# Fitting a minibinder to a Lactobacillaceae response regulator

A binder at this site must cover a largely nonpolar helical surface while also meeting a neighboring cluster of aspartates, a histidine and a lysine. Nonpolar groups are readily buried, but polar groups that give up water need suitable partners in return.

The target is a two-component response regulator from Lactobacillaceae: MYKVMVIDDHPIVRKGLSGIIDSNENLEVIASASDGIEALAILEKLQDDVPDIILVDVLMPRMNGIEFIKTVKTVSKIIILSTEIDRYAVVNLLSLGISGYLLKDEAPNDIVKNIEKVLNSDDYVALSTEIIDEINKNKSKNQLNLSDRQIEVLGMVANGLTNKQIGKELFTTERTVKAHLTEIYTLLNVSNRAQAIAVAIKKNII

The starting binder has 69 residues: SEEEQRRLDDIKQILEFLFVFERYDRQYGDEEMIRRFEELADRMLEANEAGEDLEGLFAEAEALKREAQ

In silico complex, binder last:
Amino acid sequence: MYKVMVIDDHPIVRKGLSGIIDSNENLEVIASASDGIEALAILEKLQDDVPDIILVDVLMPRMNGIEFIKTVKTVSKIIILSTEIDRYAVVNLLSLGISGYLLKDEAPNDIVKNIEKVLNSDDYVALSTEIIDEINKNKSKNQLNLSDRQIEVLGMVANGLTNKQIGKELFTTERTVKAHLTEIYTLLNVSNRAQAIAVAIKKNII
Amino acid sequence: SEEEQRRLDDIKQILEFLFVFERYDRQYGDEEMIRRFEELADRMLEANEAGEDLEGLFAEAEALKREAQ
């Protein structure tokens, strides 16, 4: 049973999100908050009962989702739920190592699926289709001397493919894909998948 | 099960309505309209939990969205 926290400034939205999350037998909402300040206080009270994943809205009063993520000290995985695409916010949040950025307009069918994918994989970043499309529209010439194969792998990562799926596409193993990603992370001077996506977006590599 | 899938499909539709409400609140902030959105959303969530048919409530939701545009 994975523990979920929901942060959104509308009580009825928190109730609706809790309803769909709790409908899954593997998930349970254990806490909710109306803003980043309340969320920090709740997380401190929870102590060792840490959520496995936090769903947080970007636009909230007092302490918004970006400020919350910069402030919070947690091992919890974090998925952003947002009403709008903000390329700057997407890049900044990915560079901080979030596990997903989902658009609320597209997300109802995918919220639970993306939570499970994030929880079942150490190296999955959940992105809504519209965000993926926005990333793909801004591709430019490779300026970091990445190989064609490395750019292809990075593009698949940004399109939301798992290492297993990338292996299938490239006719290779998941282990080989992990090795490619480790090399890419070194070349990009990053430590994880979310940061690699952020650099790729910022540099318009993919 | 088929019943579980139907209830899941319905709650997804309720969430779509809730995200429309959230967008409306941020754009306009009309307290009376927000209250009407919240009350209808509560009724939809309660009906879904009770396993009731939501077709009538979904029709009300569409009418409220049109009124709010």

Nothing here is measured in a lab: the structures are predicted, and each outcome is a model's assessment of the interface. Every design is compared with the template, meaning the best binder so far, and edits always refer to binder residues.

## The nonpolar face and the aspartate cluster

The first design combines L15→F/E22→S/D42→V. Binder L15 rests on target G16, L17, I20 and P108, binder E22 hydrogen-bonds to target H10 and pairs with K104, and binder D42 touches target I12 and forms a salt bridge with K15. The combination is predicted to be severely damaging and is dropped. The model cannot place this binder reliably, so there are no new contacts to inspect, and no single edit can be blamed.

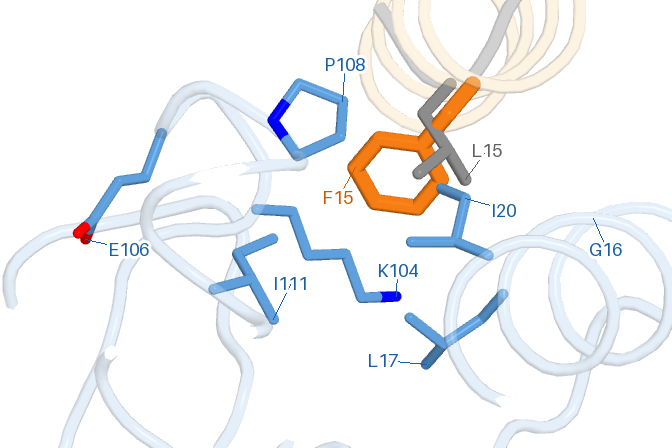
L15→F near target G16, L17, I20 and P108, with the old side chain in gray, the new one in orange and target residues in blue. Here and below, any dashes link polar atoms that lie close in one sampled model; the text follows the consensus of the predictions, so the two can differ.

F19→W enlarges a ring on the binder's first helix that lies against target K104 and P108. By the model, this design is less likely to bind, and the template stays. No dependable arrangement emerges, though one plausible reading is that the indole is too bulky for the space.

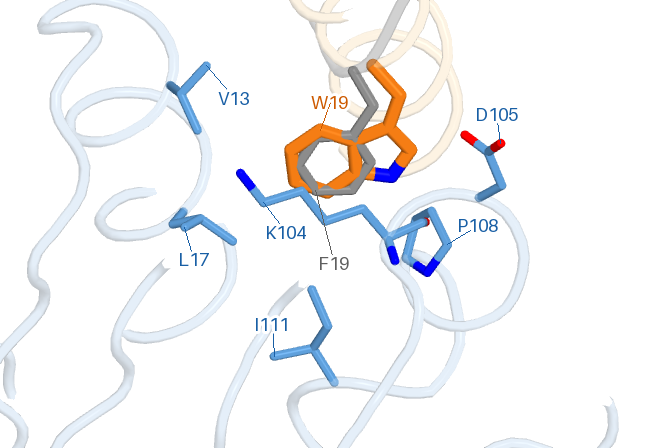
F19→W among target V13, L17, K104, P108 and I111.

E22→Q replaces a carboxylate with an amide of similar shape. Besides bonding with target H10 and K104 and touching V13, the glutamate sits close to target D8, D9 and D57. The edit is predicted to be strongly advantageous, and this design becomes the template. Binder Q22 hydrogen-bonds to target D8, H10 and K104, while binder Q27 gains a hydrogen bond to the backbone of target F171. Removing a negative charge beside the aspartates probably outweighs the lost salt bridge, and an amide can donate hydrogen bonds as well as accept them.

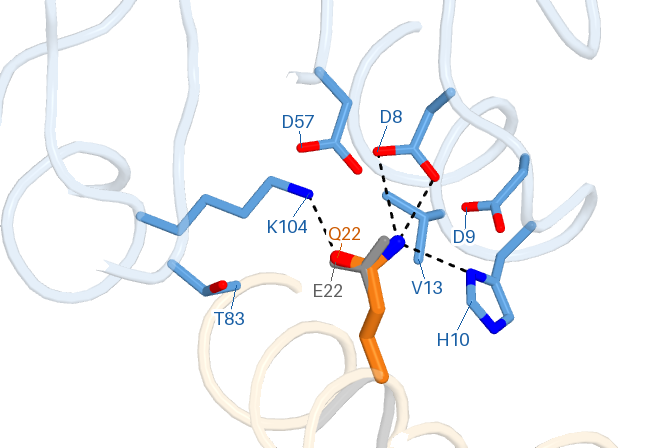
E22→Q near target D8, D9, H10, D57 and K104, with the old binder overlaid on the new pose.

F21→Y adds a hydroxyl to a first-helix ring that covers target H10, I12 and V13. The change is predicted to be tolerated, with no clear gain, so the template keeps phenylalanine. Tyrosine touches the same residues, which suggests that the shared ring does the work.

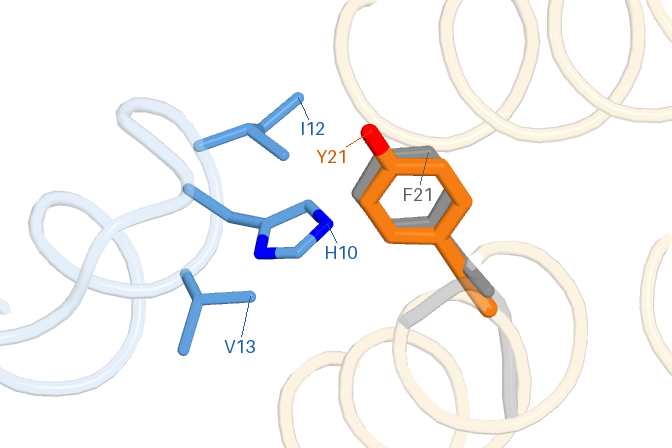
F21→Y beside target H10, I12 and V13.

L15→V shortens the side chain spanning target G16, L17, I20 and P108. The model rates this design less likely to bind, and leucine stays. Valine no longer reaches target L17, and binder Q27 loses its bonds to target F171 and T173. Because target G16 has no side chain, it probably leaves a hollow that leucine fills better. Valine is also a poorer helix former.

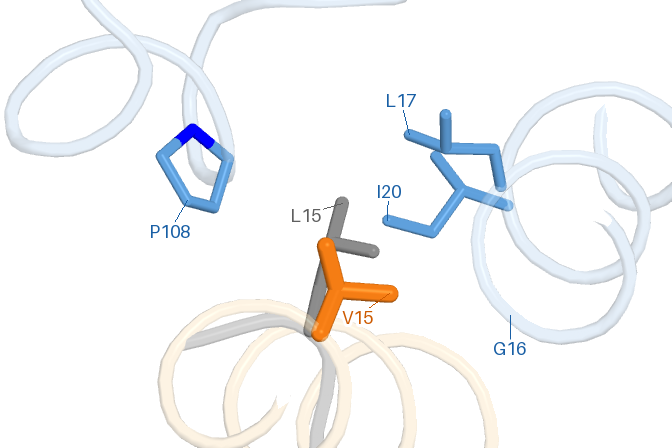
L15→V against target G16, L17, I20 and P108.

## The far end of the first helix

R26→K keeps a positive charge but changes the group carrying it. The arginine forms salt bridges with target D9 and D57 and hydrogen-bonds to the backbone of target L59, while its own backbone bonds to target T172, T173 and T176. Severe damage is predicted, and the edit is rejected. Lysine holds on to target D57 and L59 but loses D9 and the threonine bonds. Arginine's broad guanidinium group can apparently span partners that a single amino group cannot.

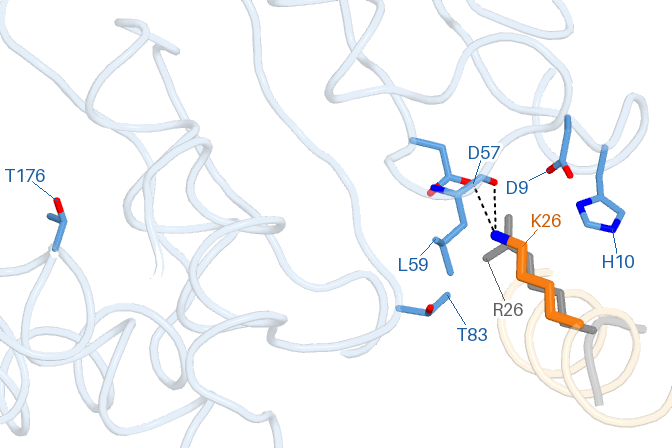
R26→K near target D9, D57, L59 and T176.

Next door, Q27→H alters a residue that lies against target F171 and hydrogen-bonds to the backbones of F171 and T173. This edit is predicted to be damaging, so glutamine remains. Those contacts give way to a backbone-to-backbone bond with target T172. The stiffer imidazole may be unable to reach where the flexible amide does.

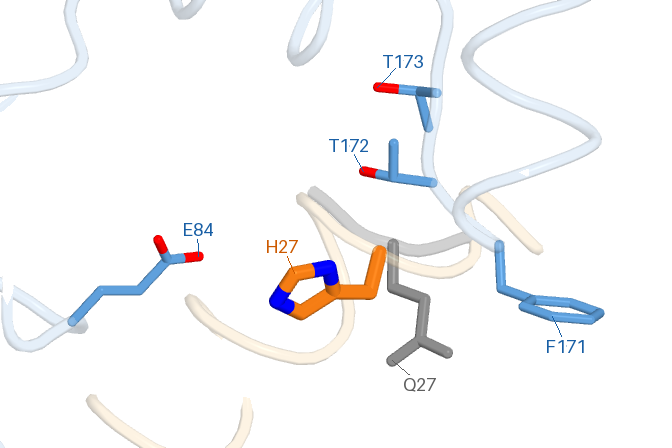
Q27→H beside target E84, F171, T172 and T173.

## Along the helical face and its rim

I11→L moves a branch point in a first-helix side chain that touches target G19 and I20. The design is more likely to bind, by the model, and becomes the template, carrying Q22 with it. Leucine contacts only target I20 here, so the contacts do not explain the gain. Its greater preference for helices may contribute.

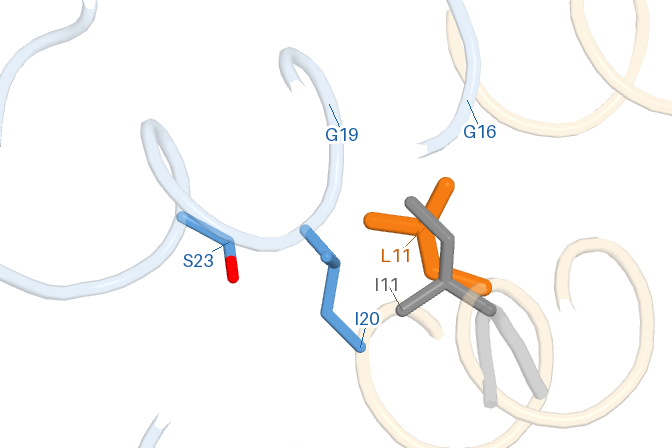
I11→L near target G16, G19, I20 and S23.

F19→Y/A41→E/L45→F changes both helices. In this template, binder F19 nestles among target V13, K104, P108 and I111. On the second helix, A41 grazes target I12, and L45 covers target I12, K15 and G16. The model finds the result far less likely to bind and offers no reliable placement, so none of the edits is kept. Added bulk or polarity against nonpolar surface could be responsible, but the effects cannot be separated.

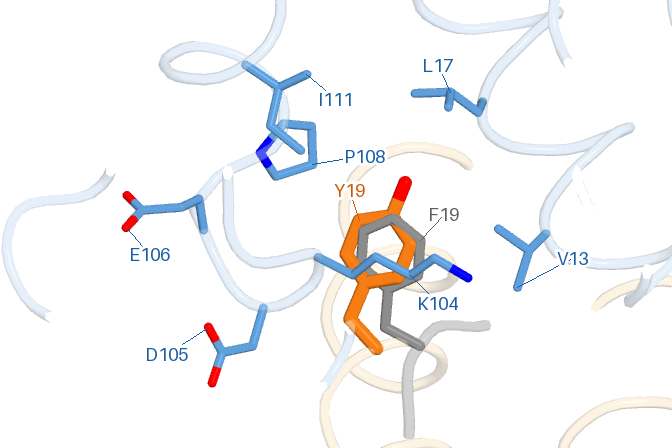
F19→Y among target V13, L17, K104, P108 and I111.

Q22→W puts a large aromatic group where glutamine hydrogen-bonds to target D8, H10 and K104. It is predicted to be damaging, and the template is unchanged. Tryptophan still lies against target H10 and V13, but the hydrogen bonds disappear and the binder shifts, with its L15 leaving target I20. Packing alone seems a poor substitute for satisfying these polar groups.

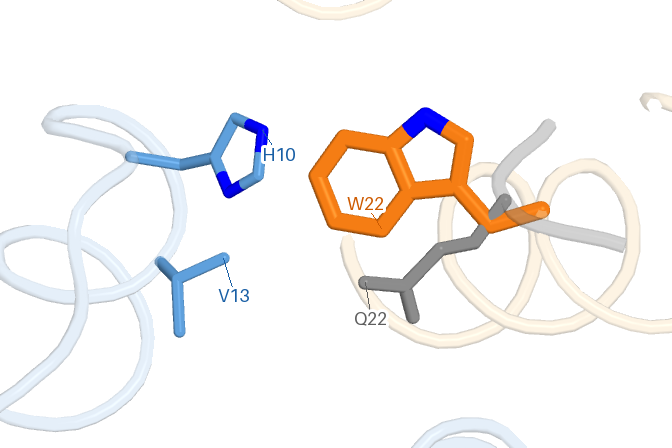
Q22→W beside target H10 and V13, with the old binder overlaid on the new pose.

Y28→H changes a first-helix residue that only brushes target T173. By the model, binding is about as likely as before, and the edit is not carried forward. Histidine makes no persistent contact with the target, consistent with a peripheral position that contributes little.

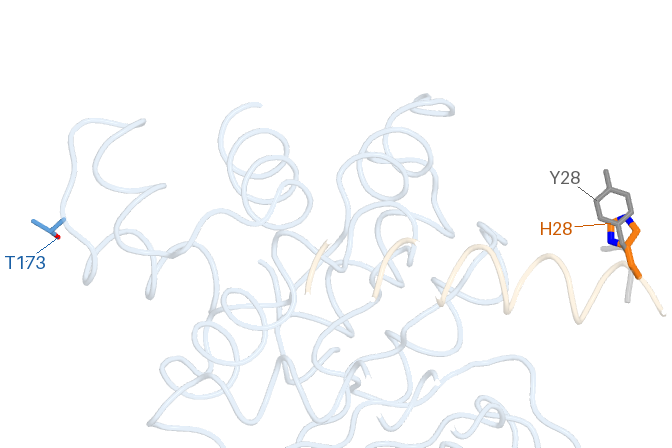
Y28→H near target T173.

F19→E/R26→T/D42→Y replaces the ring beside target V13 and P108, the arginine bridging target D9 and D57, and the aspartate paired with target K15. Together the edits are predicted to be highly damaging, and they are discarded. The model settles on no trustworthy complex. A charge in a nonpolar pocket and the removal of salt bridges are both plausible causes, though this design isolates neither.

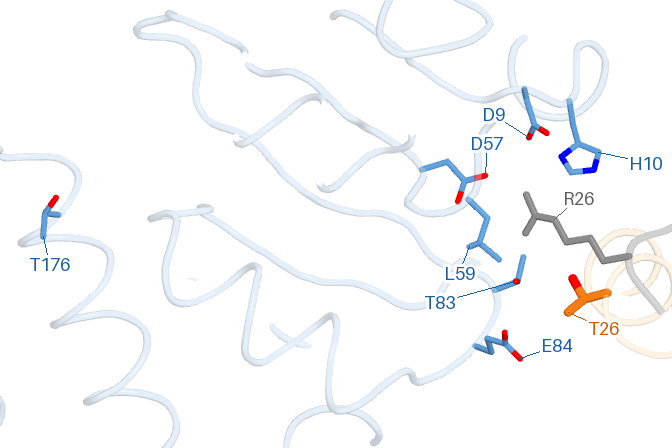
R26→T near target D9, D57, L59 and T176.

K12→N shortens and neutralizes a first-helix residue lying along target I20, P108 and N109. The edit is predicted to be tolerated without clear benefit, so lysine stays. Asparagine keeps target I20 and N109 but loses P108. The lysine has no salt bridge to the target, which may be why its charge appears dispensable.

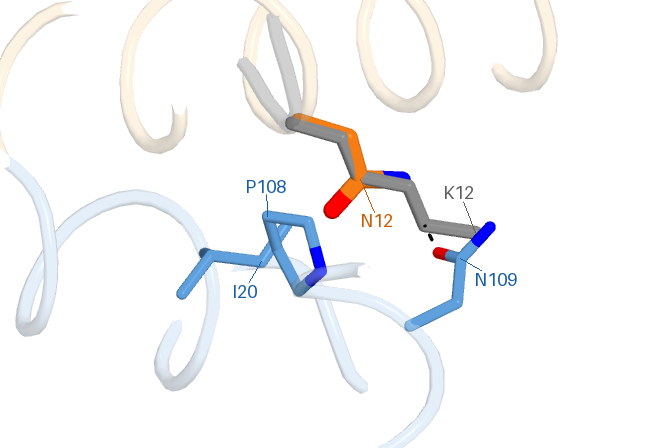
K12→N beside target I20, P108 and N109.

F19→S removes the ring from among target V13, K104, P108 and I111. This design is much less likely to bind, by the model, and is set aside. Serine only skims target T83, K104 and D105, and binder L15 loses contact with target L17. A small polar group probably leaves the pocket unfilled. Taken with the tryptophan result, this suggests a space suited to phenylalanine's size.

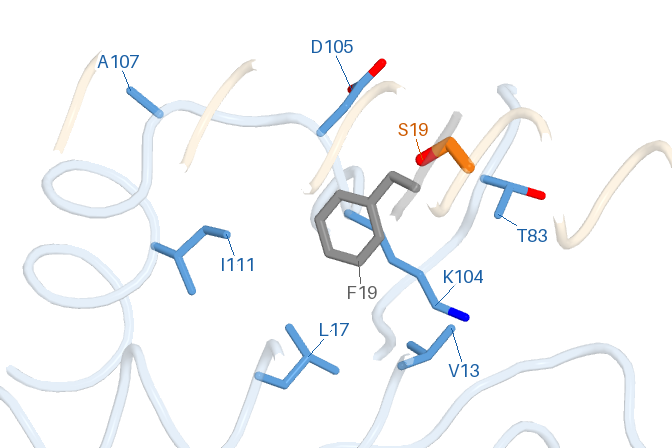
F19→S among target V13, T83, K104, D105 and I111.

## Both helices around target I12

F21→Y/E31→Q/A41→G combines an edit on the first helix with two on the second. Binder F21 rests on target H10 and I12, binder E31 has no lasting target contact, and binder A41 just reaches target I12. The combination is predicted to be advantageous and becomes the template. The edited positions keep much the same contacts, while binder D42 gains target I12 and binder K12 loses target I20. These small changes do not clearly explain the improvement. F21→Y alone is neutral in an earlier template, and no individual edit can be credited here.

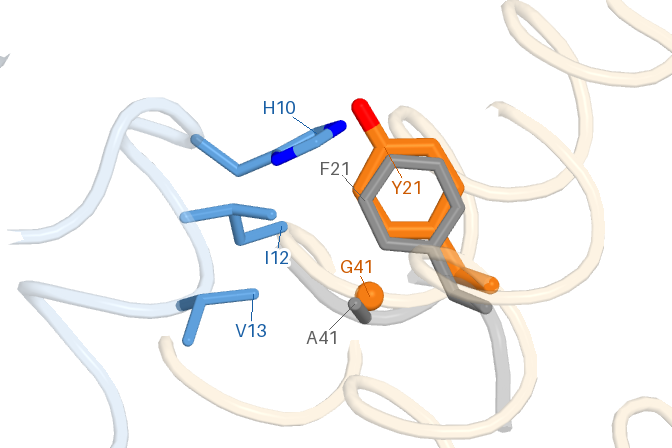
F21→Y and A41→G near target H10, I12 and V13.

## The interface as a whole

The best design carries I11→L/F21→Y/E22→Q/E31→Q/A41→G. By the model, it is far more likely to bind than the starting binder, and its interface is confidently predicted.

Its sequence is: SEEEQRRLDDLKQILEFLFVYQRYDRQYGDQEMIRRFEELGDRMLEANEAGEDLEGLFAEAEALKREAQ

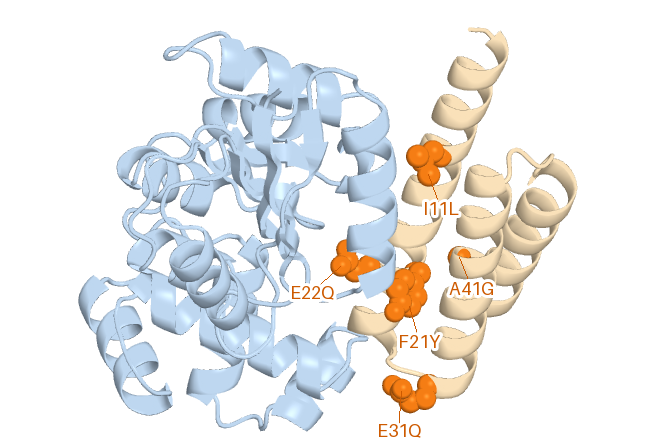
The final complex, with the target in pale blue, the binder in pale orange and side chains that differ from the start as orange spheres.

The predictions favor a binder whose first helix lays well-fitted nonpolar side chains along the target: leucine at 11 against target I20, leucine at 15 reaching across target G16 to L17, and phenylalanine at 19 among target V13, K104 and P108. Either phenylalanine or tyrosine serves at binder position 21. Binder L18 and L45 complete the cover over target I12, though neither is tested alone. At the aspartate cluster, the model prefers a neutral, hydrogen-bonding glutamine at binder position 22 and an arginine at 26 that spans target D9 and D57, followed by glutamine rather than histidine at 27.

Binder positions 12 and 28 appear more forgiving. The choices to avoid, by these predictions, are a negative charge or bulky ring at 22, a shorter side chain at 15, a much smaller or a larger one at 19, and lysine as a stand-in for arginine at 26.